Designing a minibinder against a bacterial acyltransferase

Target, a bacterial acyltransferase: MQGKPGMWREQACYGAGSPGARLEIGNGAGISGAVIYCSDRVLIGERVMIGAGCRIFDTDFHSTDFRDRRDGNRNIPPAPVVIEDDVWLGAGVTVLKGVRIGKGSVVAAGSVVSRDIPAGALAAGAPARPLRDVP

Starting binder: DNELDDFIVENFKEFGDKYGFKVSKKDIYDIVKEAREVVEEDENWKSETLLVELSKTIFAIDLSEKYGVPLFALLALLFQ

Folding the sequences together gives this model.
Amino acid sequence: MQGKPGMWREQACYGAGSPGARLEIGNGAGISGAVIYCSDRVLIGERVMIGAGCRIFDTDFHSTDFRDRRDGNRNIPPAPVVIEDDVWLGAGVTVLKGVRIGKGSVVAAGSVVSRDIPAGALAAGAPARPLRDVP
Amino acid sequence: DNELDDFIVENFKEFGDKYGFKVSKKDIYDIVKEAREVVEEDENWKSETLLVELSKTIFAIDLSEKYGVPLFALLALLFQ
Repeated sequence: MQGKPGMWREQACYGAGSPGARLEIGNGAGISGAVIYCSDRVLIGERVMIGAGCRIFDTDFHSTDFRDRRDGNRNIPPAPVVIEDDVWLGAGVTVLKGVRIGKGSVVAAGSVVSRDIPAGALAAGAPARPLRDVP
Repeated sequence: DNELDDFIVENFKEFGDKYGFKVSKKDIYDIVKEAREVVEEDENWKSETLLVELSKTIFAIDLSEKYGVPLFALLALLFQ
């Protein structure tokens, strides 16, 4: 890889009985030591750059219903994550379930993405919010 | 912190000089000011490291707009 030390990592899908889980990573994507947890569906587009220490989850691992948590994690609803083409995620970005990050967007390092980011936006913060358009 | 701001500005100016981008220190101070307002407004996200990282990102965007260099090329140079 282009002289940058790092590790390519794909995380196994969570949950023993998830044979339909789909993790797709487009051509030209660059991933440096990120964790991708796919229990149902994570789609990463072409030429996406994912900085070191990013975490991408299509689930929150624990049910929000206290009765489900008492009986274990048997009812954790996943929600698909889609990272569209040409997105840049800075180091240490967290992408939460159900998020779509629009094509060509840049997410500043350390951000927590809990809502959709429109295409062609710079987004930053925890929670990440669009700040300005990018070229 | 003015000392951190000065450090950022000097480094970005040096980057510009190295690669032939004519960037004034005033323009870079304006970038740092913009980034600082974002970082300091977000109670859960503020740190000196995030100020530097966001400033680099804004700088890359501004250079891409001004000189027509592909944004990913500038990001790769600044974050290598």

All structures and binding effects described here are computed predictions, presumably sensible estimates but not measurements.

Design 1. The starting binder is the first template, the best design so far on which each change is made. L71F replaces a helix 4 leucine that only grazes the target's Val106, Val134 and Pro135. The change is predicted to destabilize the complex greatly and is dropped. The ring packs against these residues, but the binder's Ile61 loses target Val134, and its Phe72 loses target Met49 and Asp86. The added bulk may displace its neighbours.

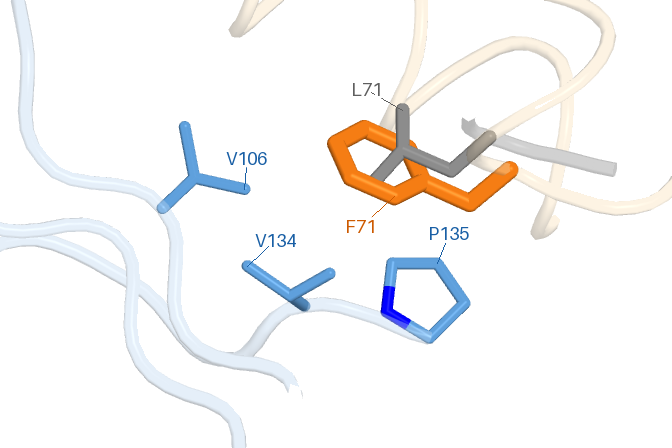
L71F beside target Val106, Val134 and Pro135, with the old side chain in gray, the new one in orange and target residues in blue. Only one of the repeated predictions is pictured each time, with dashes for its possible hydrogen bonds; only those that persist from model to model count as bonds in the text.

Design 2. W45F changes a loop tryptophan that lies across target Ala108, Gly110, Ser111, Ala124, Gly125 and Ala126 and hydrogen-bonds to the Gly110 backbone. Predicted stability is about the same, so the template stays. Phenylalanine cannot make the hydrogen bond but still covers Gly110, Ser111, Ala124 and Gly125. Such small residues leave room for a flat ring, which may matter more than the bond.

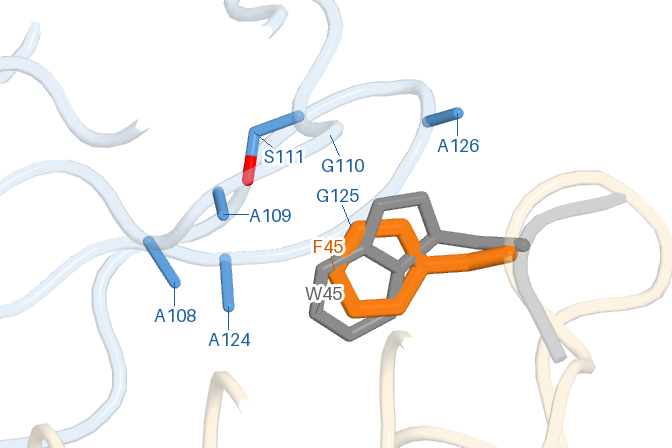
W45F with target Ala108 to Ser111 and Ala124 to Ala126.

Design 3. L50N+Y67H alters helix 3, where Leu50 brushes target Ala109 and Gly110 and Tyr67 has no lasting target contact. The pair outperforms the template in silico and is carried forward. Asn50 only skims Ala109 and His67 stays off the target, while the binder's Leu54 gains target Leu131 and its Ile61 loses target Val134. These shifts do not clearly explain the gain, and neither change can be credited alone.

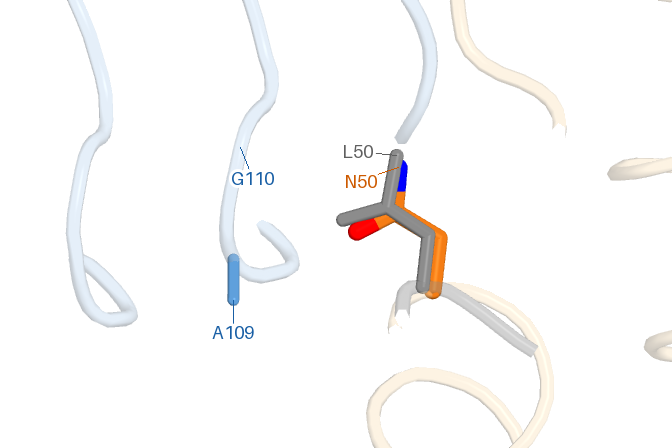
L50N near target Ala109 and Gly110.

Design 4. Y29R swaps a helix 2 tyrosine that makes no steady contact with the target. The design performs on a par with the template in silico and is not kept. Arginine makes no steady contact either, so this position probably has little say in the interface.

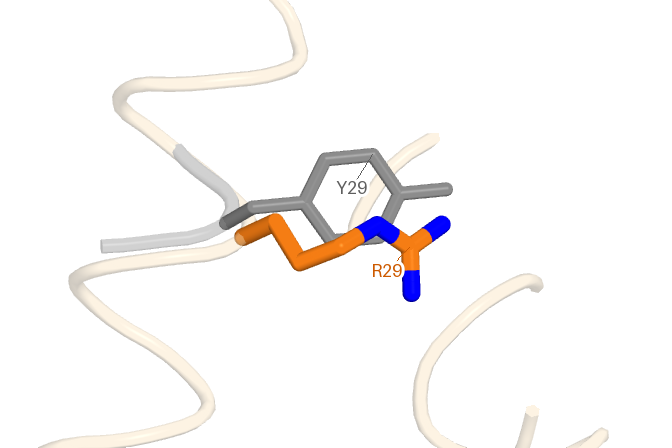
Y29R, with no target residue near enough to show.

Design 5. I61V+E65F changes two helix 3 residues: Ile61 rests on target Leu122, and Glu65 on target Pro135. No appreciable change in stability is predicted, and the template stands. Val61 touches target Val134 instead, Phe65 spreads over target Asp133 to Pro135, and the binder's Thr57 takes up Leu122. The packing seems to be redistributed without net benefit.

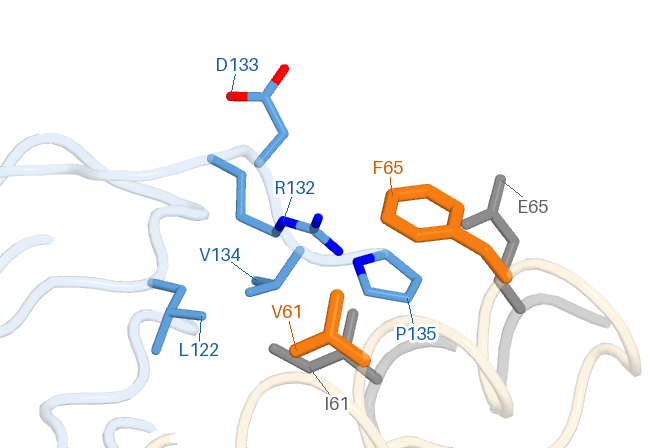
I61V+E65F with target Leu122 and Arg132 to Pro135.

Design 6. A73K replaces a helix 4 alanine that has no regular contact with the target. This change is predicted to stabilize the complex, and the design becomes the template. Lys73 forms no regular contact either, so the interface offers no explanation. An effect on the acidic binder's overall charge or on its own helix is conceivable.

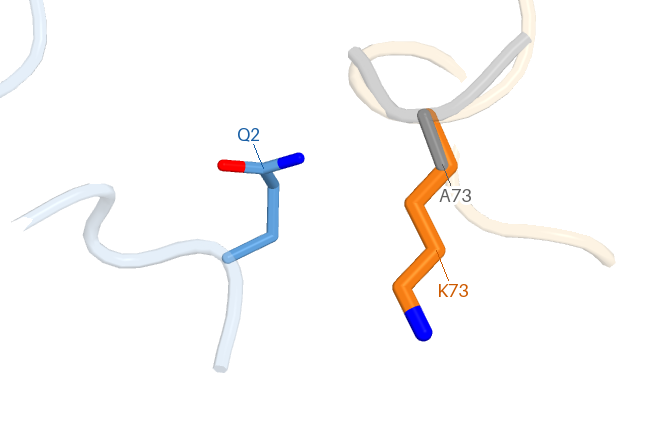
A73K with target Gln2.

Design 7. E65K reverses the charge of the binder residue lying against target Pro135. In silico the result is level with the template, which is retained. Lysine keeps the Pro135 contact but brings its positive charge near target Arg132, while the binder's Ile61 regains target Val134. Any repulsion may be weak or offset by that packing.

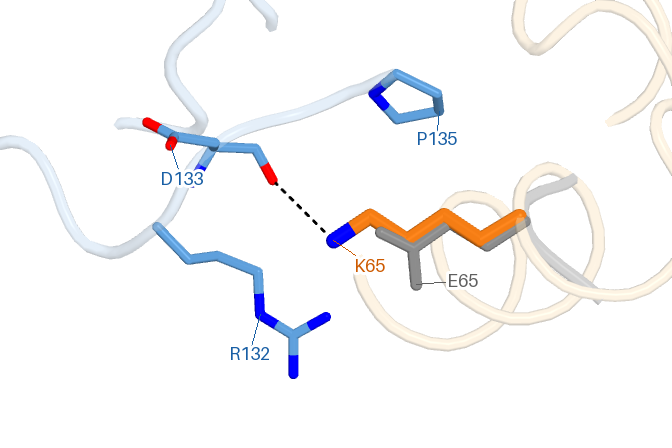
E65K with target Arg132, Asp133 and Pro135.

Design 8. W45F is now made on the template carrying L50N+Y67H+A73K. Here Trp45 packs against target Ala108, Gly110 and Ala124 to Ala126 and hydrogen-bonds to the Ala109 and Gly110 backbone. The design outperforms the template in silico and takes its place. Phe45 covers the same residues as in design 2, but this time the binder's Leu54 gains target Ala124 and its Ile61 gains target Val134. The smaller ring may let helix 3 settle better in this background. A change that is neutral in one sequence can help in another.

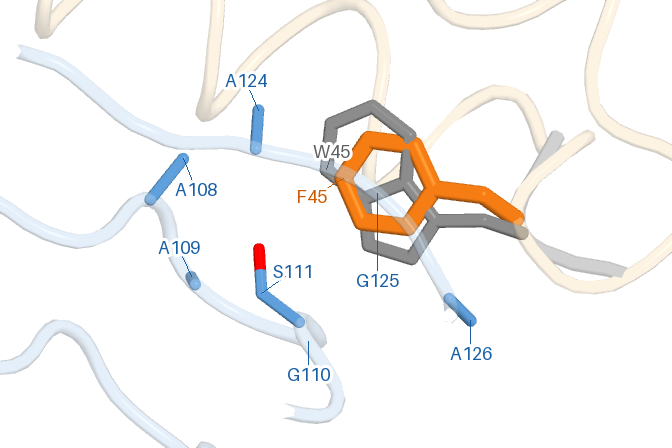
W45F in the updated binder, with target Ala108 to Ser111 and Ala124 to Ala126.

Design 9. E53W+T57L changes helix 3, where Glu53 packs against target Ala109 and Thr57 lightly touches target Val106 and Leu122. A large destabilization is predicted, and both changes are discarded. Trp53 reaches target Trp88, Gly90 and Ala109, and Leu57 presses on target Val106, Ala108 and Leu122. However, the binder's Asp42 and Asn44 let go of target Ala126, and its Ile61 trades target Val134 for Pro135. The extra bulk may lever the binder out of position, though either change could be responsible.

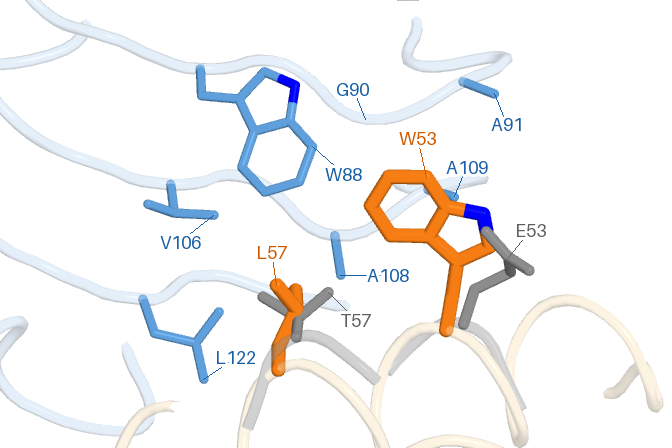
E53W+T57L with target Trp88, Gly90, Ala91, Val106, Ala108, Ala109 and Leu122.

Design 10. In S64M+L75R, the binder's Ser64 starts out just touching target Pro135, and its Leu75 sits against target Trp88 and Val106. The pair underperforms in silico and is left behind. Met64 packs on Pro135, while Arg75 keeps Trp88 but exchanges Val106 for target Met49. The binder's Ile61 and Phe72 lose target Val134 and Met49, respectively. A long, charged side chain plausibly fits this hydrophobic patch poorly, but its effect cannot be separated from that of S64M.

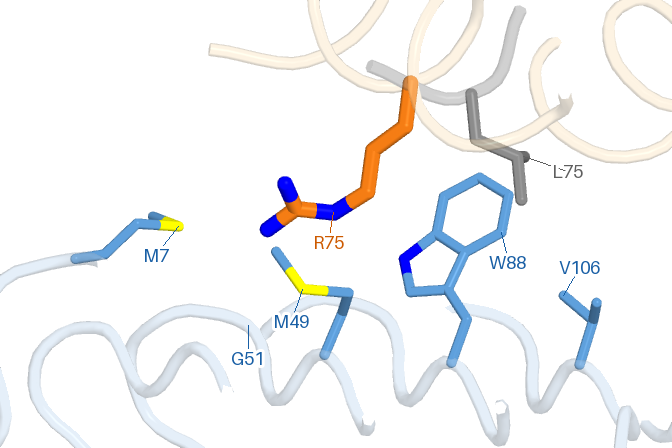
L75R with target Met7, Met49, Gly51, Trp88 and Val106.

Design 11. F72M+A76M changes helix 4, where Phe72 contacts target Met49, Asp86 and Trp88 and Ala76 hardly reaches Trp88. The complex is predicted to be about as stable as before, so the template is unchanged. Met72 keeps the same partners, and Met76 packs against Trp88. A flexible hydrophobic chain can apparently stand in for the ring, at least in this pairing.

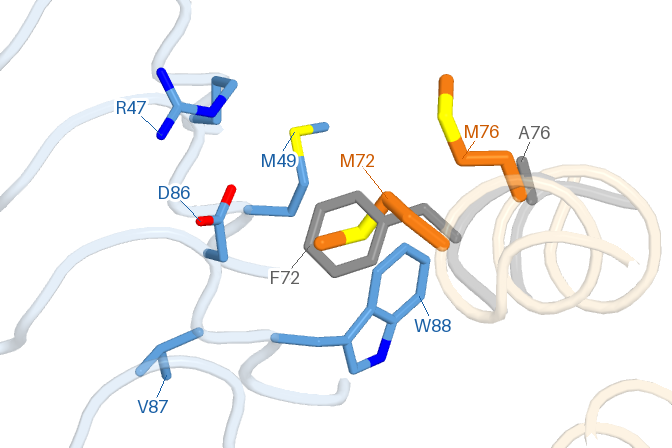
F72M+A76M with target Arg47, Met49, Asp86, Val87 and Trp88.

Design 12. F45G removes the binder side chain that covers target Gly110, Ser111, Ala124 and Gly125. The design underperforms by a wide margin in silico and is rejected. Glycine holds no steady contact, and the binder's Asp42 and Asn44 also lose target Ala126. A new salt bridge from binder Glu41 to target Arg129 does not make up for this. The ring probably anchors the whole loop, and glycine's flexibility may loosen it further.

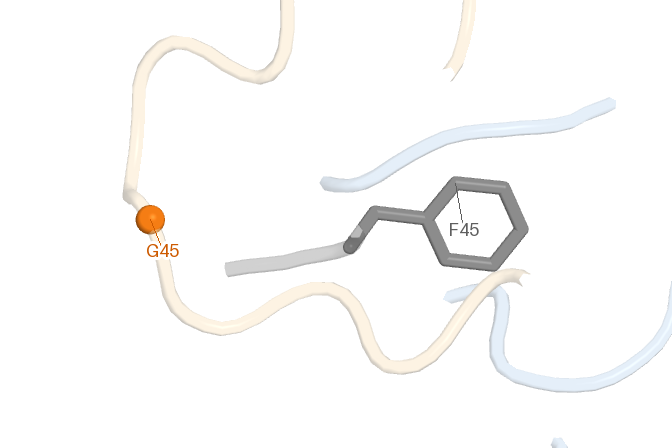
F45G with the old binder laid onto the new pose and no target residue near enough to show.

Design 13. A76I enlarges the helix 4 alanine at the edge of target Trp88. Predicted stability barely moves, and the change is not adopted. Isoleucine packs on Trp88, as methionine does in design 11, so additional contact here seems to be worth little.

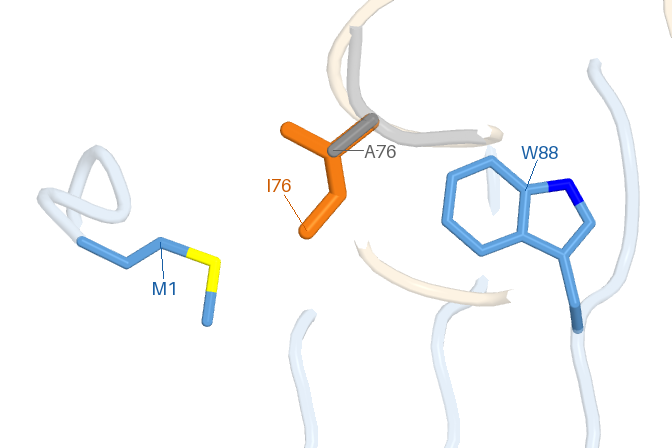
A76I with target Met1 and Trp88.

Design 14. E34D+D42F changes helix 2's Glu34, which forms a salt bridge with target Arg132, and the loop's Asp42, which hydrogen-bonds to the target's Ala126 backbone. The design roughly matches the template in silico and does not replace it. The shorter Asp34 loses its contact, but the binder's Glu65 now pairs with Arg132. Phe42 packs on target Gly125, Ala126, Pro127 and Arg129, and binder Glu41 pairs with Arg129, although binder Asn44 leaves Ala126. The new interactions may balance the lost ones.

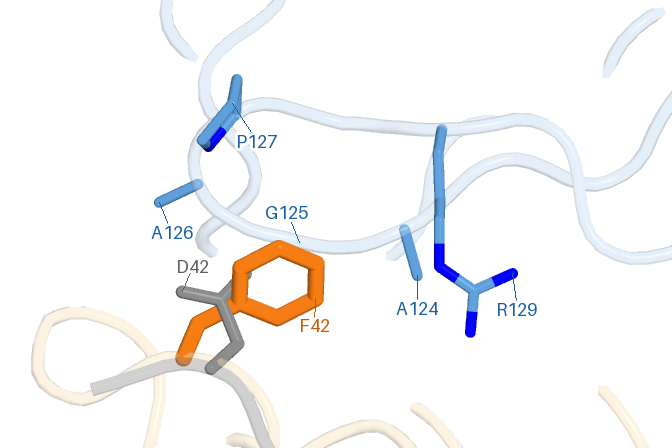
D42F with target Ala124 to Pro127 and Arg129.

Design 15. E34K puts a positive charge in place of the binder glutamate paired with target Arg132. The predicted effect is negligible, and the template remains. Lys34 makes no stable contact, and the binder's Glu65 again pairs with Arg132, joining its Asp62. Nearby acidic residues thus appear able to cover for Glu34.

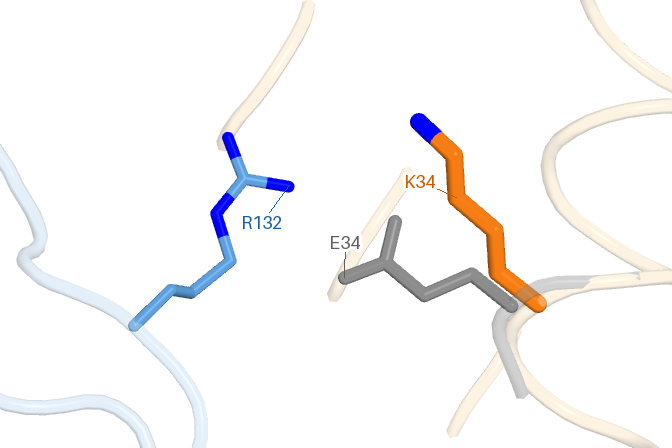
E34K with target Arg132.

Design 16. F72W enlarges the helix 4 ring that rests on target Met49, Asp86 and Trp88. In silico it performs much like the template and is set aside. Trp72 has no steady target contact, and the binder's Ile61 and Leu75 lose target Val134 and Val106, respectively. It is unclear why these losses cost so little, but they suggest that none of those contacts is essential.

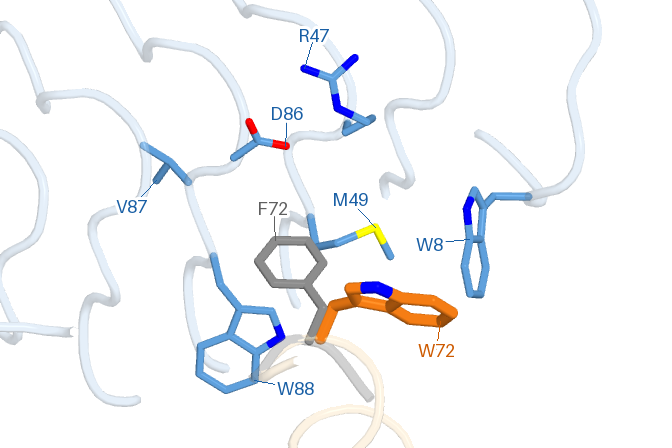
F72W with target Trp8, Arg47, Met49, Asp86, Val87 and Trp88.

Design 17. I58D replaces a helix 3 isoleucine that has only marginal contact with target Leu122 and Arg132. The change is predicted to destabilize the complex severely and is dropped. The binder cannot be placed reliably on the target, so its new contacts are unknown. Ile58 may support the binder's own fold, or the charge may be costly to bury near Leu122. Either way, light contact does not make a position free to change.

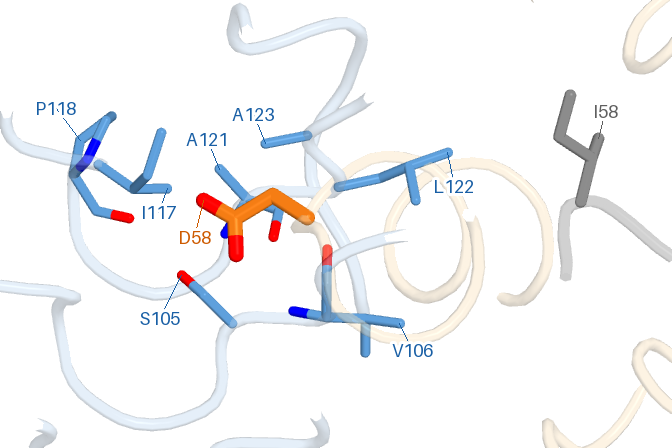
I58D laid onto the earlier design's pose, with target Ser105, Val106, Ile117, Pro118 and Ala121 to Ala123.

Design 18. L75Y changes the helix 4 leucine packed against target Trp88 and Val106. It underperforms in silico and is not kept. Like arginine in design 10, tyrosine keeps Trp88 and trades Val106 for target Met49, which the binder's Phe72 loses. Since design 16 gives up similar contacts without penalty, the likelier problem is fitting a larger, more polar side chain here.

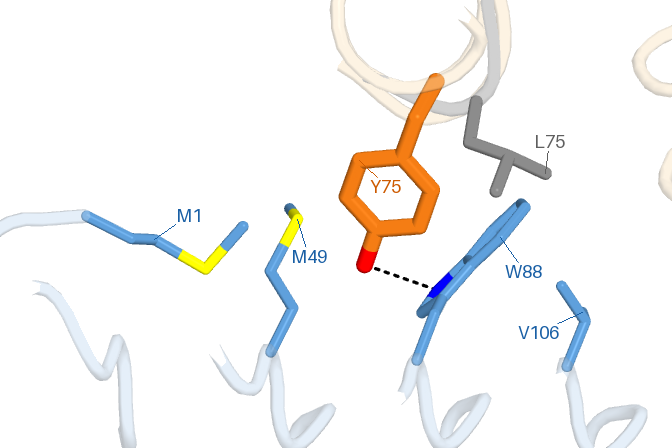
L75Y with target Met1, Met49, Trp88 and Val106.

The best overall is design 8, carrying W45F+L50N+Y67H+A73K. It far outperforms the starting binder in silico, and its interface is predicted with confidence.

Final binder: DNELDDFIVENFKEFGDKYGFKVSKKDIYDIVKEAREVVEEDENFKSETNLVELSKTIFAIDLSEKHGVPLFKLLALLFQ

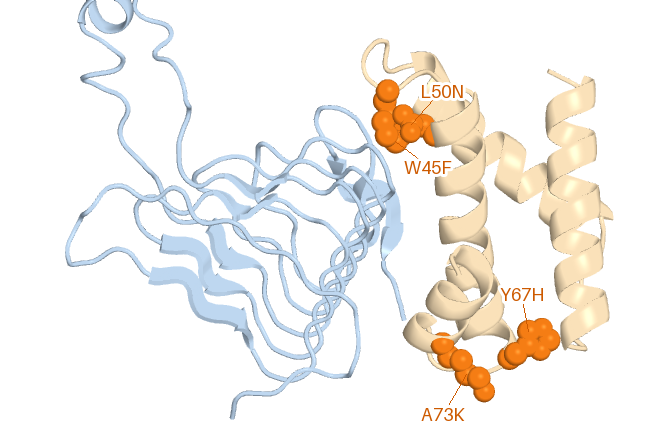
The whole final complex, with the target in pale blue, the binder in pale orange and side chains that differ from the start as orange spheres.

For this target, the predictions favor an aromatic ring at binder position 45, lying over target Gly110, Ser111, Ala124 and Gly125. Phenylalanine does as well as tryptophan or better, and the neighbouring binder residues Asp42 and Asn44 hydrogen-bond to the target's Ala126 backbone. Moderately sized hydrophobic side chains carry much of the rest: binder Val38, Leu54 and Ile61 cover target Leu122, Ala124, Leu131 and Val134, while binder Leu75 meets target Trp88 and Val106, with Phe72 and Phe79 also on Trp88. Target Arg132 is met by acidic binder residues, Asp62 together with Glu34 or Glu65. The predictions also favor keeping Ile58, Lys73 and the Asn50 and His67 pair in the binder, despite their scant contact, and they leave latitude at its positions 29, 34, 65, 72 and 76.

They argue against stripping the ring from binder position 45, placing aspartate at 58, putting phenylalanine at 71 or a large polar residue at 75, and enlarging 53 and 57 together. Added bulk often makes new contacts here, but none of the designs with bulkier interface residues improves predicted binding.